# Designing a minibinder against Aquimarina co-chaperonin GroES

Target sequence, GroES from Aquimarina: MHKFKIQPLADGVLVKADIAKEKSRGGIIIPDAAKEKPQKGIILAVGKGKKDEPMTVKVGDTVLYGKYSGNQVTIQGIDALIMKESDIFGIIQPNTLKLI

Starting minibinder: SLRRLSIKEMAKEVAKELYEAIKNAEDPNEKLYMEYMDEKGRLFKFLFSPKERELNIWTSDEEDVEEYIEELMRLIKEFFEELENQ

Structure prediction before any mutation:
């Protein structure tokens, strides 16, 4: 459990990578070489956008991005990626619970 | 290794954390990130935004989990409302 606060600048986004576990075959760990596969992640924080260019992604969105996109950062105990919205290929709607 | 939880146990733990985060919020812009494992070893990830009162839920194993997540959300809300009514 981690509490955190960060405000990305401009079109910056903070993404928690959703790395699937690699399955062992016969007790041998094979490094994942899925270089062709886009990566999935969850938007943890979103910049305010550039002038006249509002952000498309929202906090809580699941996004697809390139394997080599973004820079690794650790924010208050959370390992994440900082990238630009332009590094994101697509959005998958999240499962969201709104408490009243 | 992470303790594996039934859906009810997971919902109770998450609801407790949401309630405490709202009750003890020092900064409304501070967010809460949590991870819990179910009985099948699936890792569920939670992002709570106390200012918006919004919880987002993910798992890397999204196939065949839609009904599980829907029930999980229903139970979380039920337990959270019980905590608010104490």
């Amino acid at each position: 459990m981690h509490k955190f606060k960060i405000q990305p600048l401009a079109d910056g986004v903070l993404v928690k990578a959703d790395i699937a576990k690699e399955k062992s075959r016969g007790g041998i760990i094979i490094p994942d070489a899925a270089k062709e596969k886009p990566q999935k992640g969850i938007i943890l924080a979103v910049g305010k956008g550039k002038k006249d260019e509002p952000m498309t992604v929202k906090v809580g969105d699941t996004v697809l991005y390139g394997k080599y996109s973004g820079n690794q950062v650790t924010i208050q105990g959370i390992d994440a990626l900082i990238m630009k919205e332009s590094d994101i290929f697509g959005i998958i709607q999240p499962n969201t619970l709104k408490l009243i | 290794s992470l303790r594996r939880l039934s859906i009810k146990e997971m919902a109770k733990e998450v609801a407790k954390e949401l309630y405490e985060a709202i009750k003890n919020a020092e900064d409304p812009n501070e967010k809460l990130y949590m991870e819990y494992m179910d009985e099948k070893g699936r890792l569920f990830k939670f992002l709570f935004s106390p200012k918006e009162r919004e919880l987002n839920i993910w798992t890397s194993d999204e196939e065949d989990v839609e009904e599980y997540i829907e029930e999980l959300m229903r139970l979380i809300k039920e337990f959270f409302e019980e905590l608010e009514n104490q």

All structures and outcomes here are computed predictions, and none has been tested by experiment.

## Trial 1

Binder N29, in a loop, grazes target F4 and K5, while W58 on strand 3 rests on target I42. What do N29D and W58N do?

Prediction: The modelled interface improves greatly, and this becomes the running best. D29 settles against target K5, and N58 keeps the I42 contact while hydrogen-bonding to target T62. An acid may suit the nearby lysine, and a small polar group the threonine, but neither mutation can be credited alone.

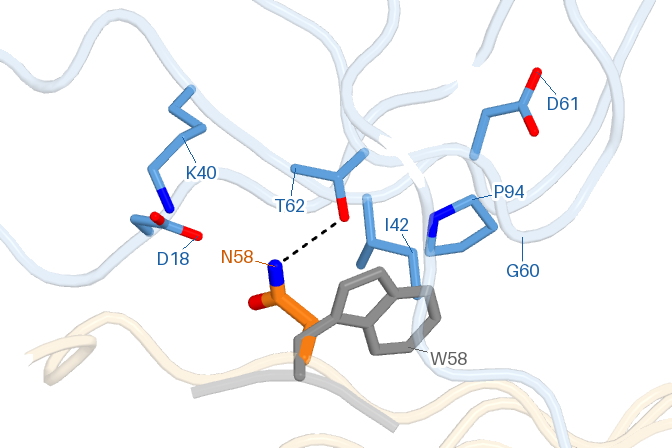
W58N, with the old side chain gray, the new one orange, and target residues including I42 and T62 blue. Throughout, dashed lines are the polar contacts of just the one model drawn; the text counts only contacts that most of the models share.

## Trial 2

Binder L32 on strand 1 brushes target H2, K3 and F4, while L55 on strand 3 pairs backbones with target L97 and packs against it. How do L32Y and L55E fare?

Prediction: The variant scores far below the running best. The binder sits differently, and neither new residue keeps a steady target contact. Placing a charge against hydrophobic L97 is a likely cause.

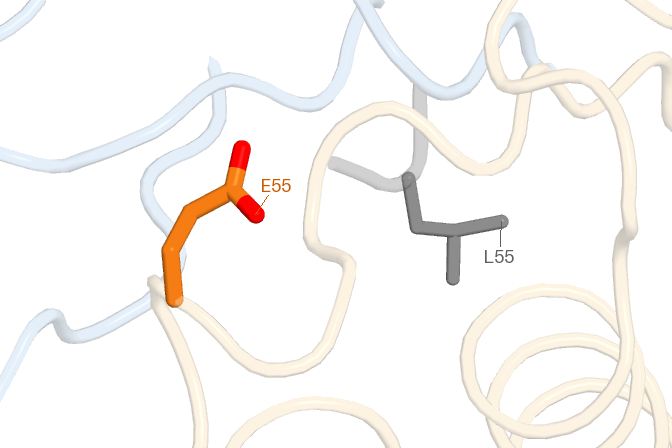
L55E, with the old binder laid onto the new pose.

## Trial 3

Beside the lightly engaged L32, binder Y33 pairs backbones with target H2 and touches target F4, K16, L44 and I78. M73 on helix 2 covers target N95, T96 and L97. What follows from L32Y, Y33F and M73K?

Prediction: The modelled interface deteriorates. Y32 reaches target M1 and K3, and F33 keeps the tyrosine's contacts. K73 hydrogen-bonds to the T96 backbone but leaves L97, and binder I57 loses a hydrogen bond to N95. These losses may outweigh the gains.

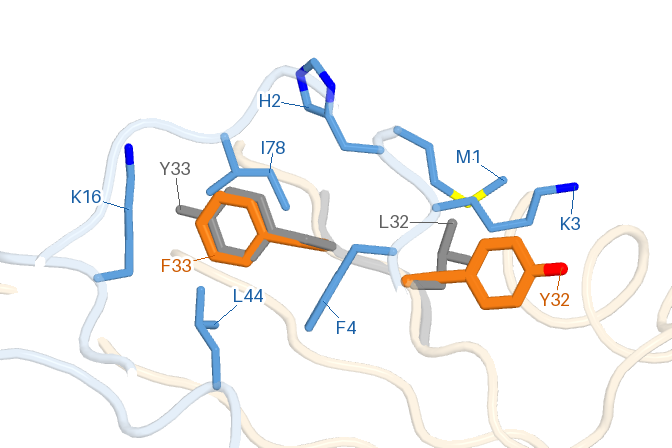
Y33F and L32Y near target M1, H2, K3 and F4.

## Trial 4

Binder E17 on helix 1 touches target M1. R53 on strand 3 lies against target L99, pairs with its backbone, and hydrogen-bonds to the backbone of target I100. What happens with E17M and R53V?

Prediction: This design scores below the running best. M17 only skims M1, and V53 holds L99 but loses the I100 bond. Valine's side chain cannot donate a hydrogen bond, which may explain part of the decline.

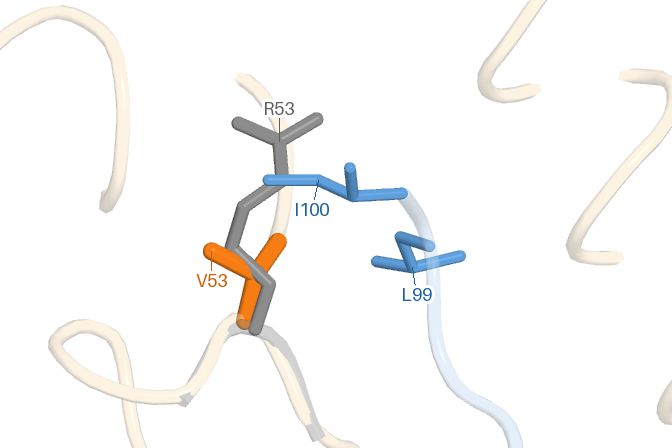
R53V beside target L99 and I100.

## Trial 5

Binder Y36 on strand 1 has no steady target contact, whereas M73 lies over target N95, T96 and L97. What is the effect of Y36R and M73W?

Prediction: The modelled interface deteriorates. R36 makes no steady contact either, and W73 lies further along the target, against K98, L99 and I100. Binder L18 and F48 both lose L99, suggesting that the bulky ring displaces the target's tail.

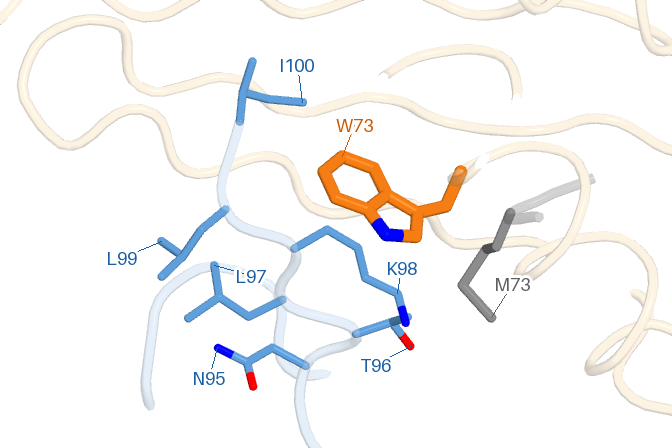
M73W alongside target residues N95 to I100.

## Trial 6

On strand 3, binder R53 holds target L99 and I100, and I57 hydrogen-bonds through its backbone to target N95. Where do R53W and I57D leave the design?

Prediction: It scores far below the running best. Backbone pairing survives at both sites, but W53 trades packing on L99 and the I100 hydrogen bond for packing on I100, and D57 loses a bond to N95. Aspartate is a poor strand former and may also unsettle this edge.

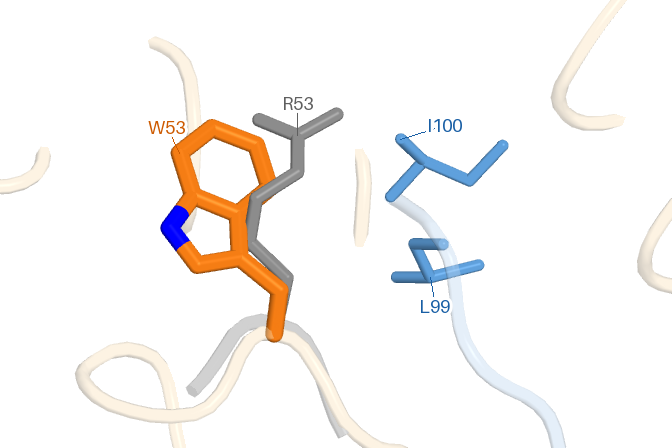
R53W with target L99 and I100.

## Trial 7

Binder D29 touches target K5, N56 on strand 3 rests on target G60 and hydrogen-bonds to target T96, and E84 on helix 2 grazes target I100. What comes of D29N, N56Q and E84Q?

Prediction: The modelled interface deteriorates sharply, and the binder can no longer be placed reliably, so contacts cannot explain the result. The starting design accommodates N29, which casts some suspicion on the longer side chain at position 56.

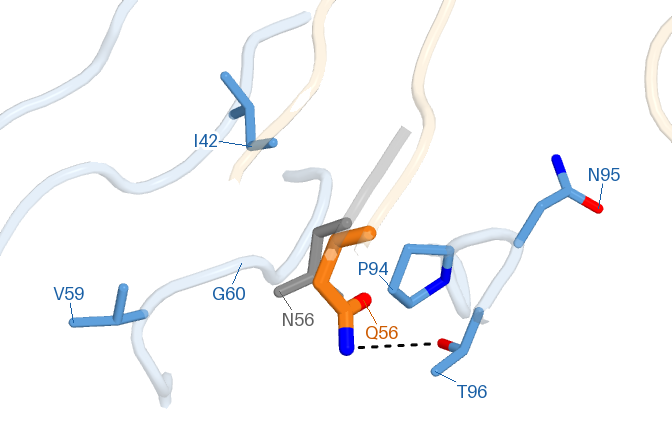
N56Q near target V59, G60, N95 and T96.

## Trial 8

Binder K31 on strand 1 pairs backbones with target F4 and leans on target F4 and V59. N58 contacts target I42 and T62. Do K31R and N58T change anything?

Prediction: The variant scores about level with the running best, and neither mutation is kept. R31 reproduces the lysine's contacts, while T58 keeps I42 and T62 and adds a hydrogen bond to target D18. Both replacements seem to preserve the relevant chemistry.

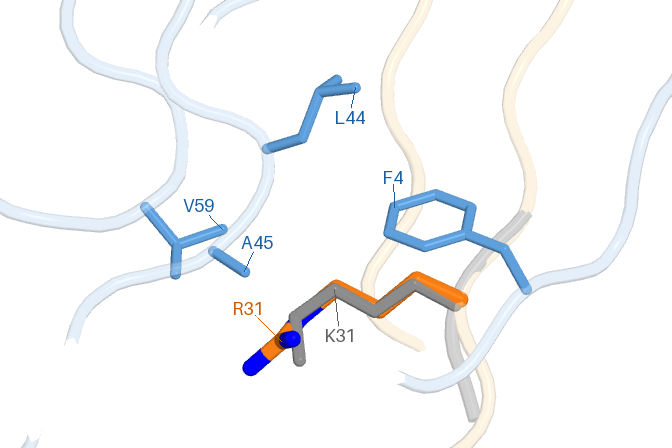
K31R among target F4, L44, A45 and V59.

## Trial 9

Binder L32 skims target H2 to F4, M73 meets target N95 to L97, and F79 on helix 2 has no steady target contact. How does the design respond to L32Y, M73F and F79R?

Prediction: It scores below the running best. Y32 gains target M1 and K3, F73 keeps the methionine's partners, and R79 stays off the target. Binder I57 again loses a hydrogen bond to N95. Replacing F79 with a charge might also disturb the binder's own packing.

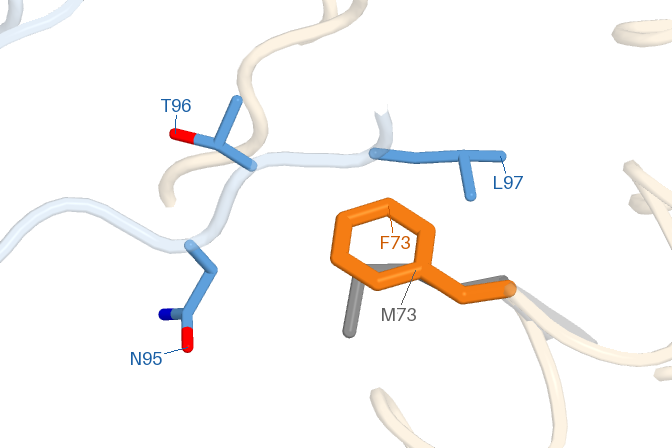
M73F beside target N95, T96 and L97.

## Trial 10

Binder I57 and I69 both meet target N95, the first through backbone hydrogen bonds and the second by packing from helix 2. What about I57R with I69L?

Prediction: The modelled interface deteriorates severely, leaving no trustworthy binding arrangement to inspect. Both charged replacements at position 57 accompany large declines, hinting at a need for a hydrophobic residue, although neither is tested alone.

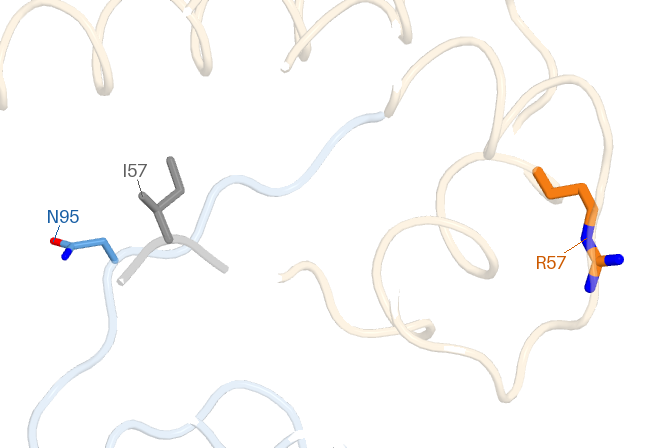
I57R near target N95, with the variant laid onto the earlier design's pose.

## Trial 11

Binder R53 grips target L99 and I100, loop residue S60 touches target D18, and I76 on helix 2 touches target L97. How do R53Q, S60T and I76L compare?

Prediction: Together they score below the running best. T60 and L76 keep their partners, but Q53 retains only the backbone pairing. Binder L55 also loses its packing against L97, and I57 a bond to target N95, so the hold on the tail appears to loosen.

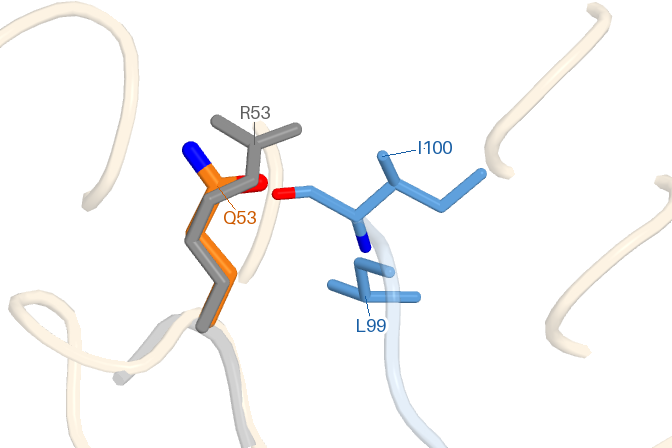
R53Q next to target L99 and I100.

## Trial 12

Binder Y33 sits among target F4, K16, L44 and I78, while N58 touches target I42 and hydrogen-bonds to target T62. What results from Y33F and N58S?

Prediction: The modelled interface is essentially unchanged, and the trial 1 design remains the running best. F33 keeps the same contacts, and S58 touches I42 without bonding to T62. Neither that bond nor the tyrosine hydroxyl seems essential here.

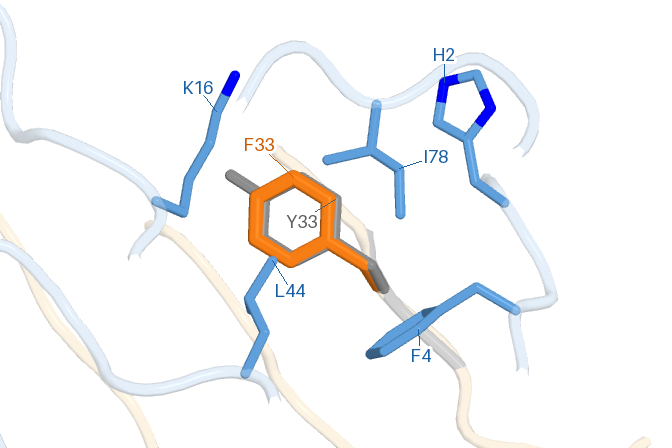
Y33F among target H2, F4, K16, L44 and I78.

## Trial 13

On strand 2, binder L43 touches target I19 and K45 forms a salt bridge with target D18. Loop residue T59 brushes target D18 and K40. What do L43I, K45T and T59V bring?

Prediction: The modelled interface improves, and all three mutations join the running best. I43 and T45 both pack against I19, and the V59 backbone hydrogen-bonds to K40. The D18 bridge goes, but new ones link binder R4 to target E22 and binder E35 to target K16. All three new side chains are beta-branched and may steady the sheet, though their contributions cannot be separated.

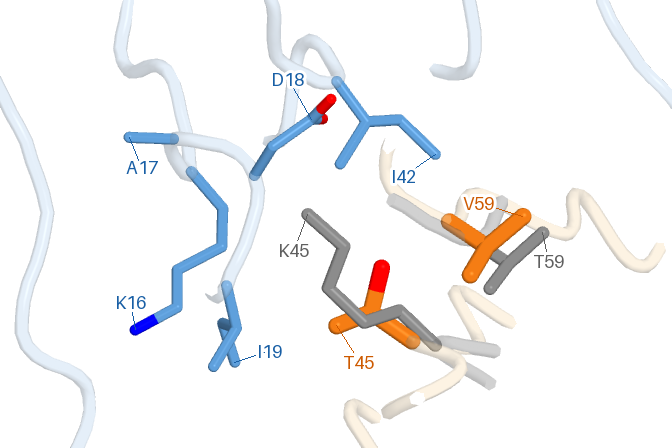
K45T and T59V near target K16, D18, I19 and I42.

## Trial 14

Binder loop residue R4 now bridges to target E22, and Y33 lies against target F4, K16 and I78. What happens with R4P and Y33F?

Prediction: The pair scores below the running best. F33 keeps its neighbours and adds target L44, but P4 has no steady contact, and binder E35 loses its bridge to K16. Since Y33F is tolerated in trial 12, losing the arginine is the likelier cause.

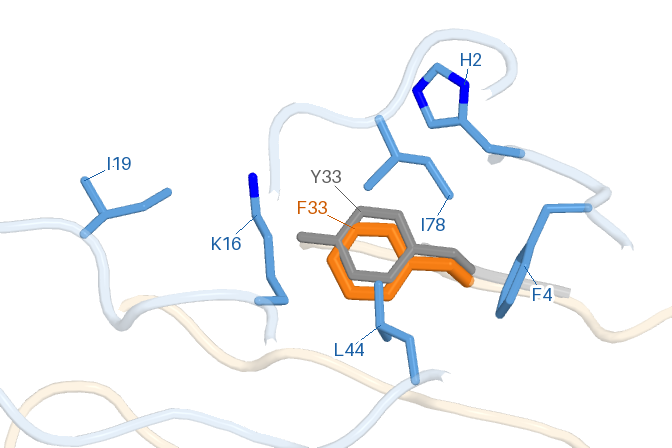
Y33F with target F4, K16, I19, L44 and I78.

## Trial 15

Binder K31 spans target F4 and V59, and R42 on strand 2 rests against target K21. How do K31N and R42K turn out?

Prediction: The modelled interface deteriorates. N31 keeps F4 but misses V59, K42 has no steady contact, and the salt bridges to target E22 and K16 disappear. Both replacements are shorter, so reach may matter at these sites.

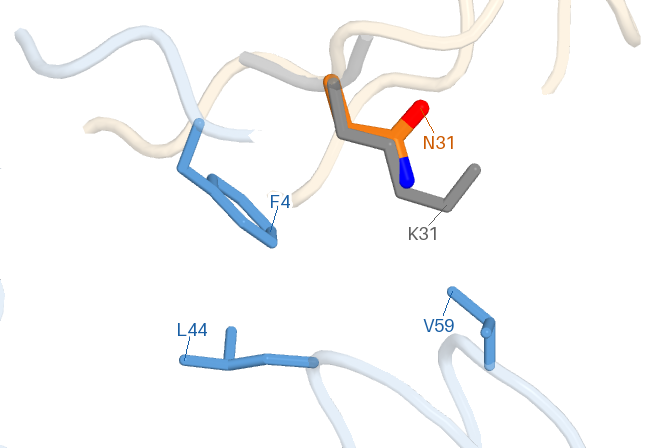
K31N beside target F4, L44 and V59.

## Trial 16

Binder L55 meets target L97 through both backbone pairing and packing, and S60 touches target D18. What follows from L55N and S60Y?

Prediction: The design scores far below the running best. N55 keeps only the backbone pairing. Y60 still touches D18, but binder contacts with nearby target I19, K21 and E22 are lost. As in trial 2, a polar residue probably suits L97 poorly, though the tyrosine's bulk may contribute.

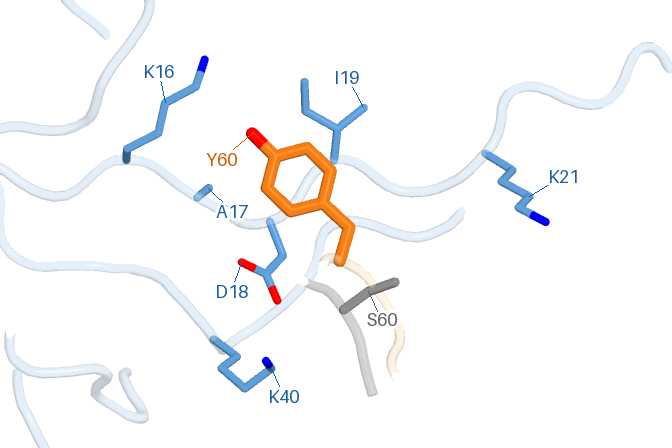
S60Y near target D18, I19, K21 and K40.

## Trial 17

Binder R4 pairs its charge with target E22, E54 on strand 3 touches target T96 and bridges to target K98, and M73 rests on target L97. What do R4L, E54W and M73V do?

Prediction: The modelled interface deteriorates markedly. V73 still meets L97, but L4 disengages and W54 contacts target V59 instead. Binder E35 also loses target K16. The loss of these complementary charge pairs is a plausible reason.

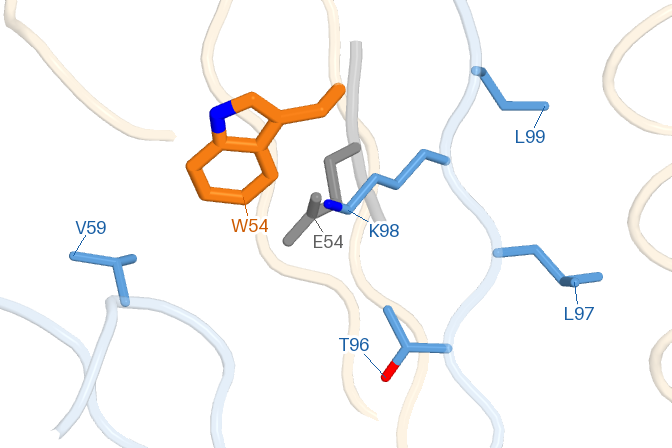
E54W with target V59 and T96 to L99.

## Trial 18

Binder Y33 nestles against target F4, K16 and I78, while R53 binds along target L99 and I100. Where do Y33F and R53N lead?

Prediction: The variant scores below the running best. F33 retains its contacts and adds target L44, but N53 merely touches I100, losing the hydrogen bonds and the L99 contact. Every replacement of R53 accompanies a decline, suggesting that its length and hydrogen bonding matter.

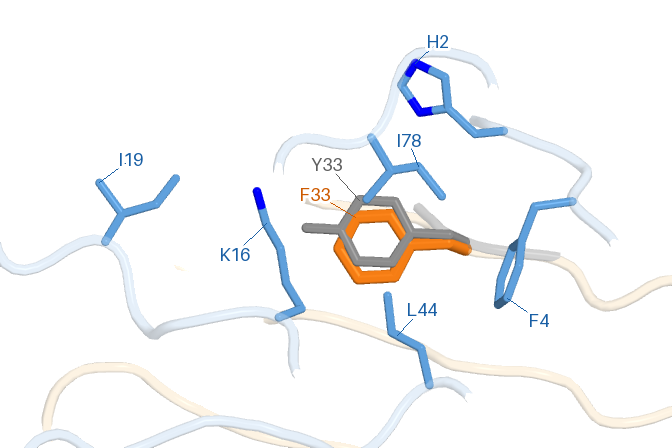
Y33F surrounded by target H2, F4, K16, L44 and I78.

## What this target wants from a binder

The best design overall comes from trial 13. It carries N29D, L43I, K45T, W58N and T59V, and its predicted interface scores far above the starting one.

Final sequence: SLRRLSIKEMAKEVAKELYEAIKNAEDPDEKLYMEYMDEKGRIFTFLFSPKERELNINVSDEEDVEEYIEELMRLIKEFFEELENQ

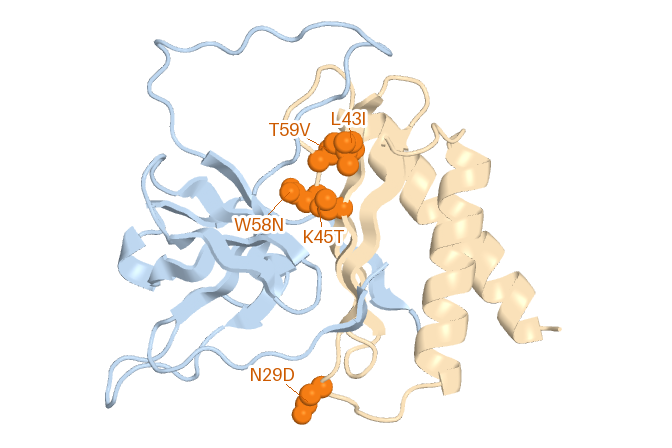
The whole final complex, with the target pale blue, the binder pale orange, and side chains that differ from the start as orange spheres.

The predictions favor a binder whose strand 3 pairs with the target's tail, using R53, L55 and I57 opposite target L99, L97 and N95. They favor arginine at 53 and hydrophobic residues at 55 and 57, with an acid at 54 for target K98 and asparagine at 56 for target T96. Binder L18, F48, M73, I76 and F80 surround the tail's leucines with nonpolar surface.

On strand 1, the preference is for a long side chain, lysine or arginine, at 31 and an aromatic ring at 33, both against target F4. Small polar residues suit binder position 58. The beta-branched set I43, T45 and V59 suits the region around target I19 and K40, while binder R4 and E35 complement target E22 and K16.

The predictions disfavor polar residues at binder position 55, charges at 57, replacing R53 or M73, and removing the charges at 4 and 54. Because every trial combines mutations, these single-position preferences remain inferences.